# Variants of a minibinder against Azospira LolB

The target was LolB, an outer-membrane lipoprotein from Azospira. The site lay mostly on its β-strands, bordered by helices and loops, and the binder was a helical protein of 63 residues.

Target sequence: MLAGCATPPPLHSPSLPRESVRSFQMEGRFSLRHADGSYSGKMAWNHSPQGDDIFLMNPFGQGAAEIQSRPGMARLVTAEQKTYEAESADQLVADVLGYPLPVAALADWLLGRPSPGGEGRHDAQGRLLELRAESWRIEYDYGDSLDARALPQRLTIHRGEELDLKLRIDTWSTP

Starting binder sequence: SPPLSPEELRKLYRRFKRMLDELVESGKMSEEEAEFKMILFELAGLFGNPEKFKEAFKKFMKQ

Modelled complex:
């Protein structure tokens, strides 16, 4: 016994409830699929109330791009250090391939939080398994964890039948 | 807004990819830049406003 002072810490610590998460970092792999093709790679996302930074890489960490999203602006910085900015998707095609992302909704979906007006199906632990919101359908997988506060390990975001984004999350970091 | 129809998405994807391939073939764009622009196109289709995305793309292709 160590000098009679310490007891072991609990085998686990409570995680922050998903509804309380305001910032996060994640690293993972993505597969963005369209009917005639797909793109896969690695990604990292730093999310906070002040904004978002999303980094995209090929499977070997090459060809990096950075997407910065702030209110009223979307910016892409390429590996060649070219910067593309737009206020909307229609500017993307005419000028520069940048666009606003619905990052607030995507952040909520990534954390497994329900959307207002959405229809959710839940598991026995009260975690989302499927969320239907407007034209989107999100499927969730938590791996072997039975913790009600577990963050998703995998998501698939569908829009119609032609587009999906699959995410496999390798790490989460929350305050 | 409803999502783009499957036929509209395939048509836009193929036309955009063909344009980027031609720019790469002519040396006006690197393969890396073309790949990232295709990723942006897919993300805009997945998350963007469908009507504005389709309209902006059509204006671009008419130039």
């Amino acid at each position: 016994m160590l000098a009679g002072c310490a007891t072991p810490p609990p085998l686990h610590s409570p995680s922050l409830p998903r509804e309380s998460v305001r910032s996060f970092q994640m690293e993972g792999r993505f597969s963005l699929r369209h009917a005639d093709g797909s793109y896969s790679g690695k990604m990292a996302w730093n999310h906070s109330p002040q904004g978002d930074d999303i980094f995209l890489m090929n499977p070997f960490g090459q060809g990096a791009a950075e997407i910065q999203s702030r209110p009223g602006m979307a910016r892409l910085v390429t590996a060649e250090q070219k910067t593309y900015e737009a206020e909307s998707a229609d500017q993307l095609v005419a000028d520069v391939l940048g666009y606003p992302l619905p990052v607030a909704a995507l952040a909520d979906w990534l954390l497994g939080r329900p959307s207002p007006g959405g229809e959710g199906r839940h598991d026995a632990q009260g975690r989302l398994l499927e969320l239907r919101a407007e034209s989107w359908r999100i499927e969730y997988d938590y791996g072997d964890s039975l913790d009600a506060r577990a963050l998703p390990q995998r998501l698939t975001i569908h829009r119609g039948e032609e587009l999906d984004l699959k995410l496999r999350i390798d790490t989460w970091s929350t305050p | 807004s409803p999502p783009l129809s499957p036929e509209e998405l395939r048509k836009l994807y193929r036309r955009f990819k063909r344009m980027l391939d031609e720019l790469v073939e002519s040396g006006k764009m690197s393969e890396e830049e073309a790949e990232f622009k295709m990723i942006l196109f897919e993300l805009a289709g997945l998350f963007g406003n469908p009507e504005k995305f389709k309209e902006a793309f059509k204006k671009f292709m008419k130039q």

All structures and binding outcomes here were computed by a prediction model, and none was measured. Each trial edited the working design, meaning the best variant so far, and was compared with it. Edits always refer to binder residues.

## The middle of helix 2

Trial 1 made I39→T + L43→F. Neither old residue had assignable contacts, because the starting binder could not be placed reliably on LolB. The pair was a predicted loss for binding. The variant's placement was also uncertain, so contacts offered no explanation.

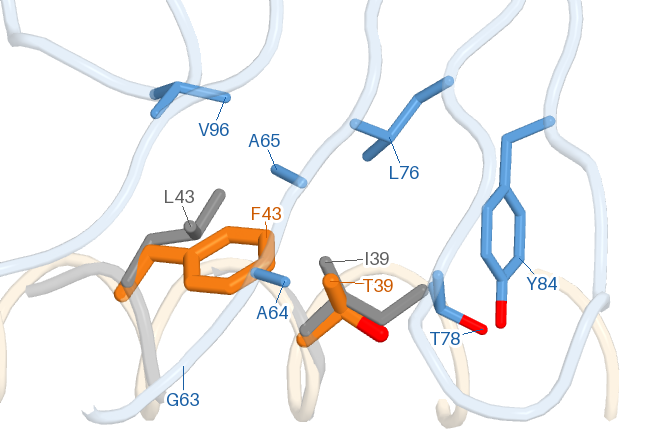
I39→T + L43→F near target A65, L76 and Y84, with the old binder laid onto the new pose, old side chains gray, new ones orange and target residues blue. These views use one predicted model apiece and draw its polar contacts as dashes; only those that persist from model to model count as bonds in the text.

Trial 2 made K37→R + E42→L, again with no defined contacts beforehand. Predicted affinity rose greatly, and the variant became the working design. Binder L42 packed against target L32, H34, Y39 and L163, while binder R37 only grazed target Y84. Replacing a carboxylate with leucine probably suited this largely nonpolar patch, although neither edit was tested alone.

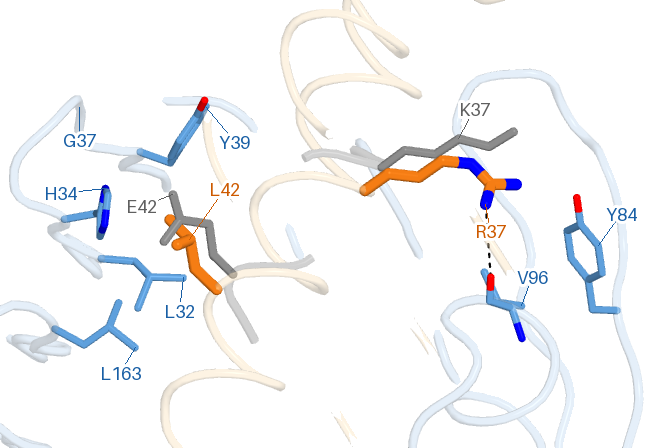
K37→R + E42→L with target L32, H34, Y39, Y84 and L163.

## The flanking helices and the loop after helix 2

Trial 3 made G48→L + A56→L. The backbone of binder G48 had hydrogen-bonded to target R159, and A56 in helix 3 had brushed target G98. The variant was predicted to fall behind the working design. L48 kept the bond and met target Y99, and L56 reached target V93, but binder F47 lost target I157. The added bulk may have traded a well-seated contact for less useful ones.

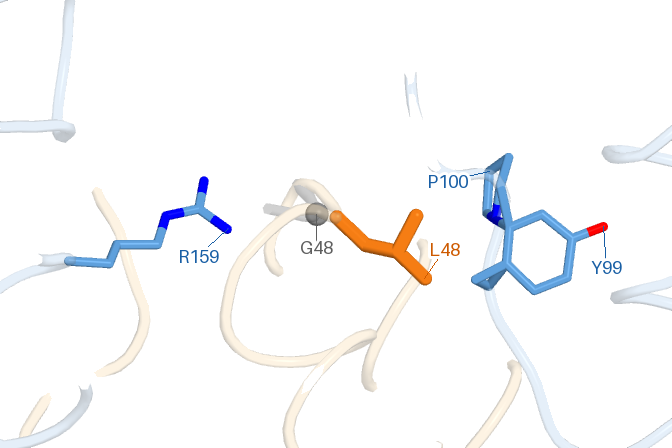
G48→L with target Y99, P100 and R159.

Trial 4 made R14→K in helix 1, where the arginine had formed a salt bridge with target D36. The edit hurt computed binding. Lysine scarcely reached D36, and binder R10 switched its salt bridge from target E162 to D36. Charge alone was apparently insufficient here, perhaps because arginine reaches farther and can offer a carboxylate paired hydrogen bonds.

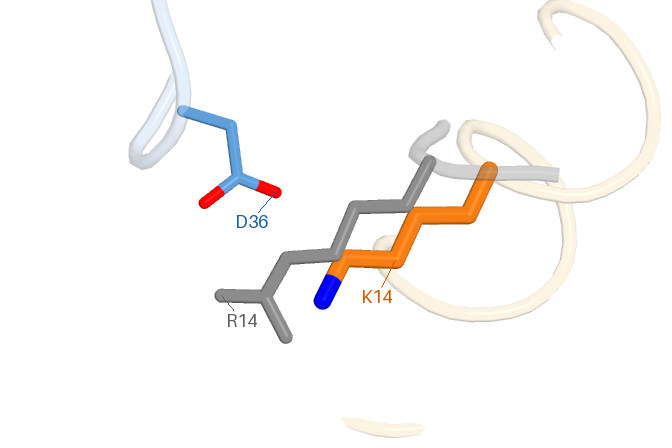
R14→K beside target D36.

Trial 5 made E33→K + G48→Y. Binder E33 had rested against the like-charged target E80, and G48 had made its backbone bond to target R159. The model indicated a much worse binder. K33 formed a salt bridge with E80, and Y48 kept the bond while contacting target L97, Y99 and L101. However, the pose shifted and binder Y13 lost its packing against target Y39. A large ring in place of glycine may have displaced the binder, outweighing contacts that looked favorable locally.

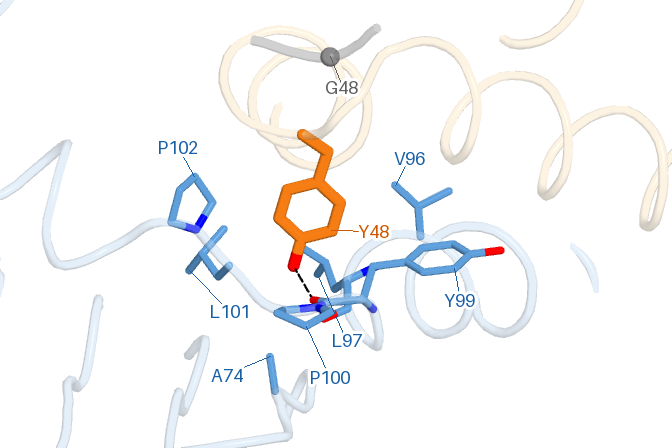
G48→Y among target L97, Y99 and L101.

## Helix 2 and its C-terminal end

Trial 6 made R37→Y + L40→Q. Binder R37 had lightly touched target Y84, and L40 had packed against target L97. The edits greatly weakened predicted binding, and the variant had no reliable pose. A polar amide was plausibly a poor substitute in a leucine-to-leucine contact, although the tyrosine could also have contributed.

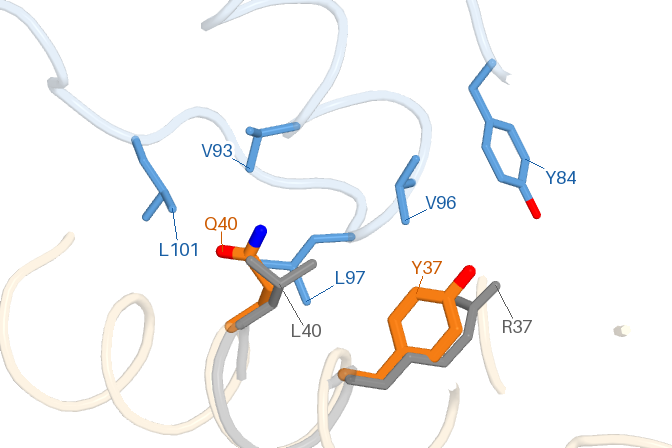
R37→Y + L40→Q laid onto the earlier design's pose, near target Y84, V96 and L97.

Trial 7 made G45→A at a helical position whose backbone had hydrogen-bonded to target R159. This was a large predicted gain for binding, and the edit joined R37 and L42 in the working design. Alanine kept the same bond and added no steady contact, so contacts did not explain the gain. Because alanine favors a helix much more than glycine does, it may have steadied the turn that presented backbone groups to R159.

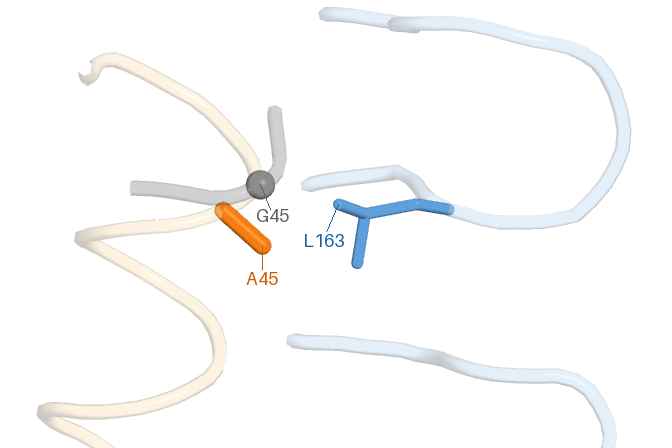
G45→A near target L163.

Trial 8 made L46→G. The leucine had packed against target R159, L163 and L165, with backbone hydrogen bonds to target W136 and R159. Predicted affinity fell sharply. Glycine retained only the R159 bond, the pose shifted, and binder A45 lost its own bond to R159. This single edit suggested that L46 anchored the end of the helix, through its nonpolar bulk and perhaps its helical preference.

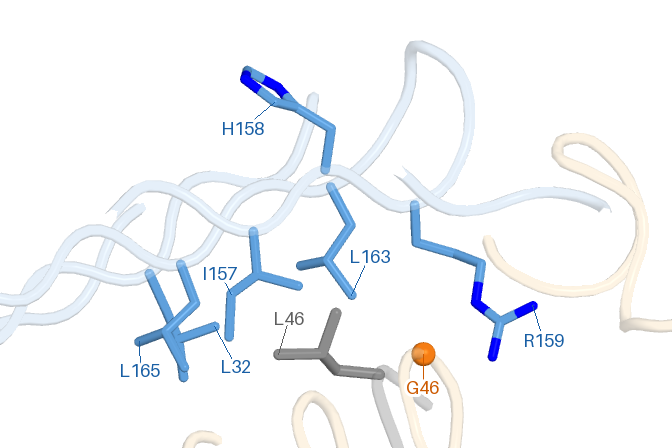
L46→G with target R159, L163 and L165.

Trial 9 made Y13→K + L46→G. Binder Y13 had lain against target H34 and D36 and hydrogen-bonded to target Y39, while L46 had the contacts just described. The variant was predicted to come out far behind the working design. K13 packed against and hydrogen-bonded to H34 alone, the pose again moved, and binder P6, L9 and R10 lost contacts. Since L46→G was already costly, the lysine's effect remained unresolved.

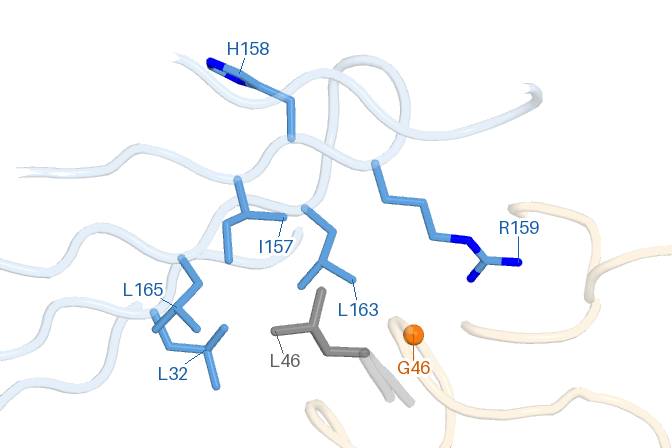
L46→G in the paired variant, near target I157, R159, L163 and L165.

Trial 10 made F47→I + N49→F. Binder F47 had nestled among target P102, L106, W109, I157 and L165, whereas N49 had only skimmed target Y99. The pair badly hurt computed binding. I47 reached just target L101 and L106, F49 remained marginal, and binder L46 lost its bond to target W136. The shorter, branched isoleucine probably could not span the hydrophobic pocket that the ring had filled.

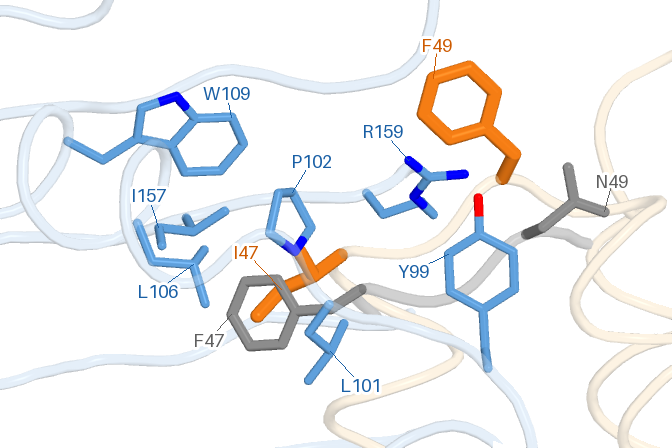
F47→I + N49→F with target Y99, L101, L106, W109 and I157.

Trial 11 made L46→V + G48→D. Both old residues had backbone bonds to target R159, and L46 had also engaged target W136, L163 and L165. The prediction was for a much worse binder. V46 kept its R159 bond and touched target I157 and L163, but lost W136 and L165. D48 met target Y99 and made no bond to R159. Valine's shorter reach, the loss of glycine's backbone freedom, or both may have been responsible.

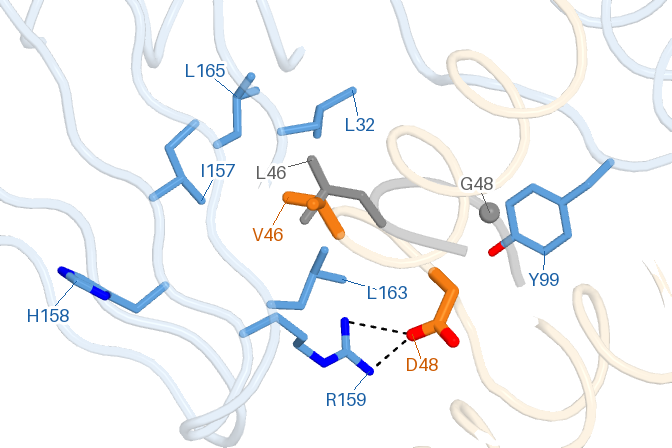
L46→V + G48→D with target Y99, I157, R159 and L163.

## The patch around target H34 and the interface rim

Trial 12 made L9→F + L42→F. Both leucines had contacted target H34 and L163, and L42 had also touched target L32 and Y39. The edits greatly weakened modelled binding. The phenylalanines kept the same partners, but binder Y13 lost its packing with H34 and its hydrogen bond to Y39. The larger rings probably crowded a patch that leucines already filled.

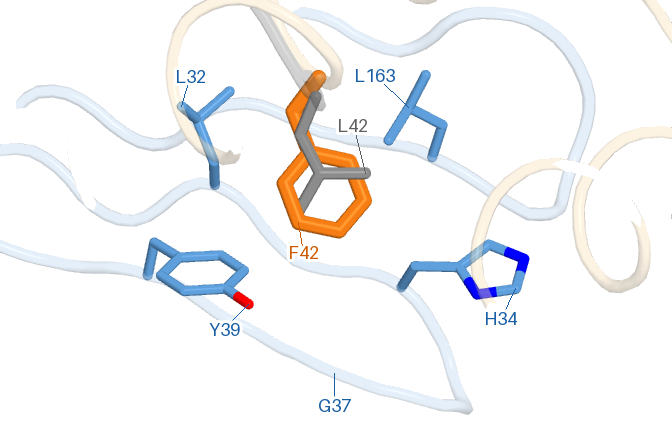
L42→F with target L32, H34, Y39 and L163.

Trial 13 made P3→L in the binder's N-terminal loop, where proline had touched target S135. The edit was predicted to make little difference to binding and was not carried forward. Leucine kept S135 and also reached target R159, suggesting that an extra contact from this peripheral segment was worth little.

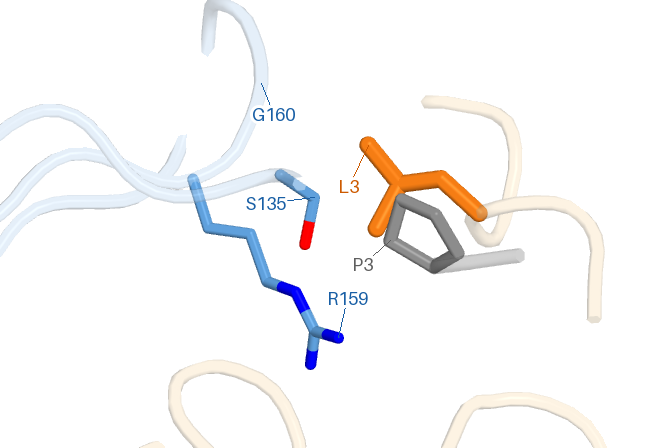
P3→L with target S135, R159 and G160.

Trial 14 made F57→K in helix 3, at a residue with no persistent target contact. Predicted affinity was lowered. Lysine had no persistent contact either, but binder R10 lost target H34 and binder P50 lost target R159. The effect was presumably indirect, and the phenylalanine may have helped hold the binder's own helices together.

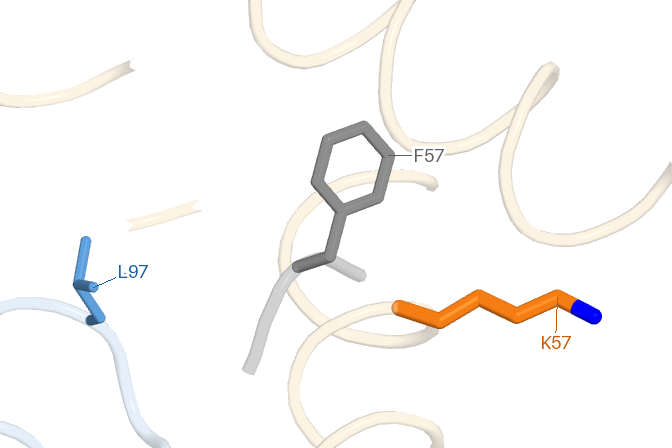
F57→K near target L97.

Trial 15 made L9→T, replacing a side chain that had packed against target H34 and L163. The variant was predicted to trail the working design. Threonine retained H34 but not L163, and binder P50 again parted from target R159. A small polar residue probably covered this patch less well than leucine.

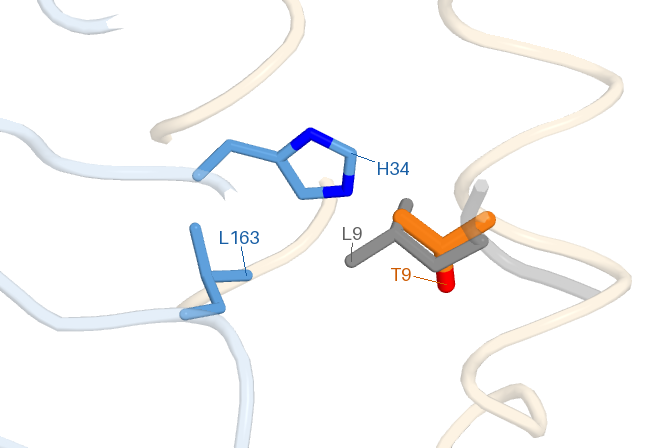
L9→T with target H34 and L163.

Trial 16 made R14→K + N49→Y. Binder R14 had formed the salt bridge with target D36, and N49 had grazed target Y99. The pair hurt computed binding. K14 hardly touched D36, and Y49 found no steady partner. The result resembled that of R14→K alone, consistent with the missing salt bridge being the main cost.

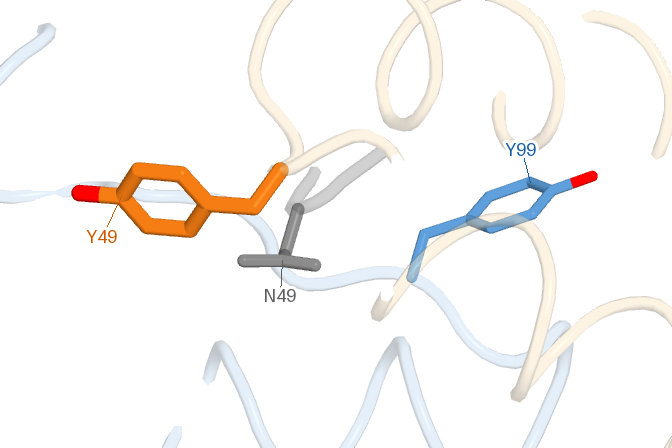
N49→Y near target Y99.

## Helix 2 against the target strands

Trial 17 made F36→Q + L46→I. Binder F36 had packed against target A65 and L76, and L46 had engaged target W136, R159, L163 and L165. The model pointed to a worse binder. Q36 touched target A64 instead, while I46 kept only the W136 bond and L163 packing. Both lost nonpolar coverage and altered branching could have mattered. The loss was milder than in the variants with glycine or valine at position 46, although the accompanying edits differed.

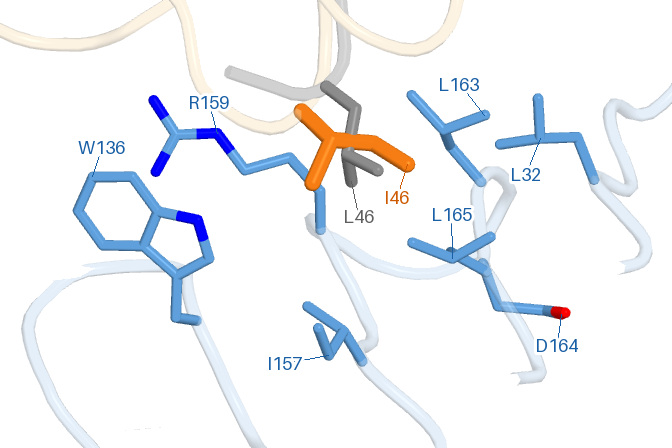
L46→I with target W136, R159, L163 and L165.

Trial 18 made L46→G + A56→K. Binder L46 had the same strand contacts, while A56 had no steady target partner in this working design. The edits greatly weakened predicted binding. No dependable pose remained, so new contacts could not be assigned. The result agreed with the other L46→G variants, and the lysine's share could not be separated.

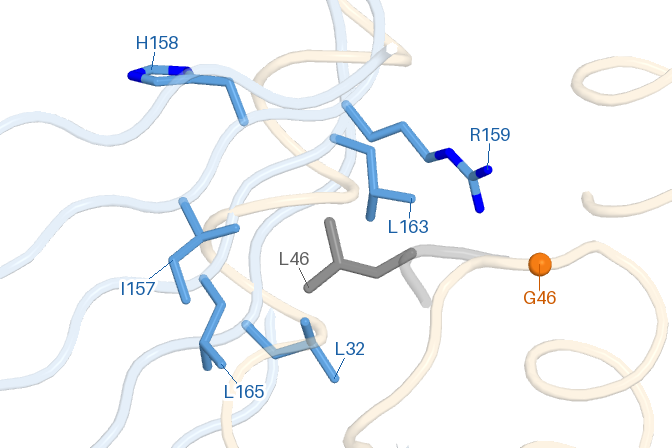
L46→G laid onto the earlier design's pose, near target R159, L163 and L165.

## The whole interface

The best design was that of trial 7, carrying K37→R + E42→L + G45→A. It had a confidently modelled interface and was predicted to bind far better than the starting binder.

Final binder sequence: SPPLSPEELRKLYRRFKRMLDELVESGKMSEEEAEFRMILFLLAALFGNPEKFKEAFKKFMKQ

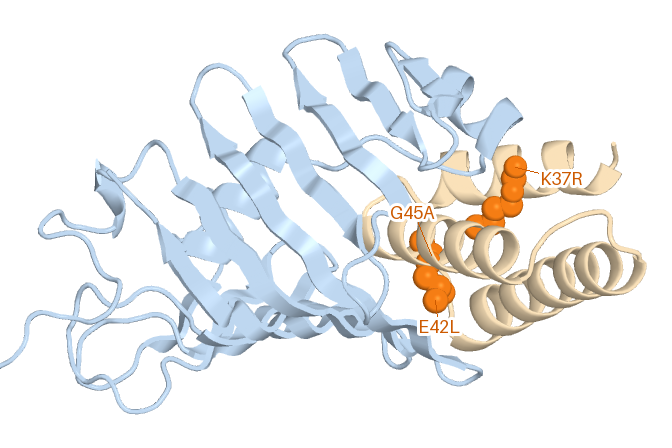
The final complex, with the target pale blue, the binder pale orange and the side chains that differ from the start as orange spheres.

The predictions favored a nonpolar face on binder helix 2. Its center comprised leucine at 42 against target L32, H34, Y39 and L163, leucine at 46 against target R159, L163 and L165, and phenylalanine at 47 in the pocket lined by target L106, W109 and I157. Binder F36, I39, L40 and L43 extended this face. Alanine was preferred to glycine at helical position 45, whereas every variant that replaced the loop glycine at 48 ranked lower, always alongside another edit. The backbones of binder residues 45, 46 and 48 all hydrogen-bonded to target R159. On helix 1, the predictions favored leucine at 9 and arginine at 14, the latter paired with target D36, while Y13 hydrogen-bonded to target Y39.

The predictions argued against shortening or β-branching residue 46, placing polar groups on the nonpolar face, enlarging residues 9 and 42 together, or replacing F57 with lysine. Support was most direct at binder positions 9, 14, 45, 46 and 57, where single edits changed the outcome. Overall, preserving the fit of existing contacts appeared to count for more than adding new ones at the rim.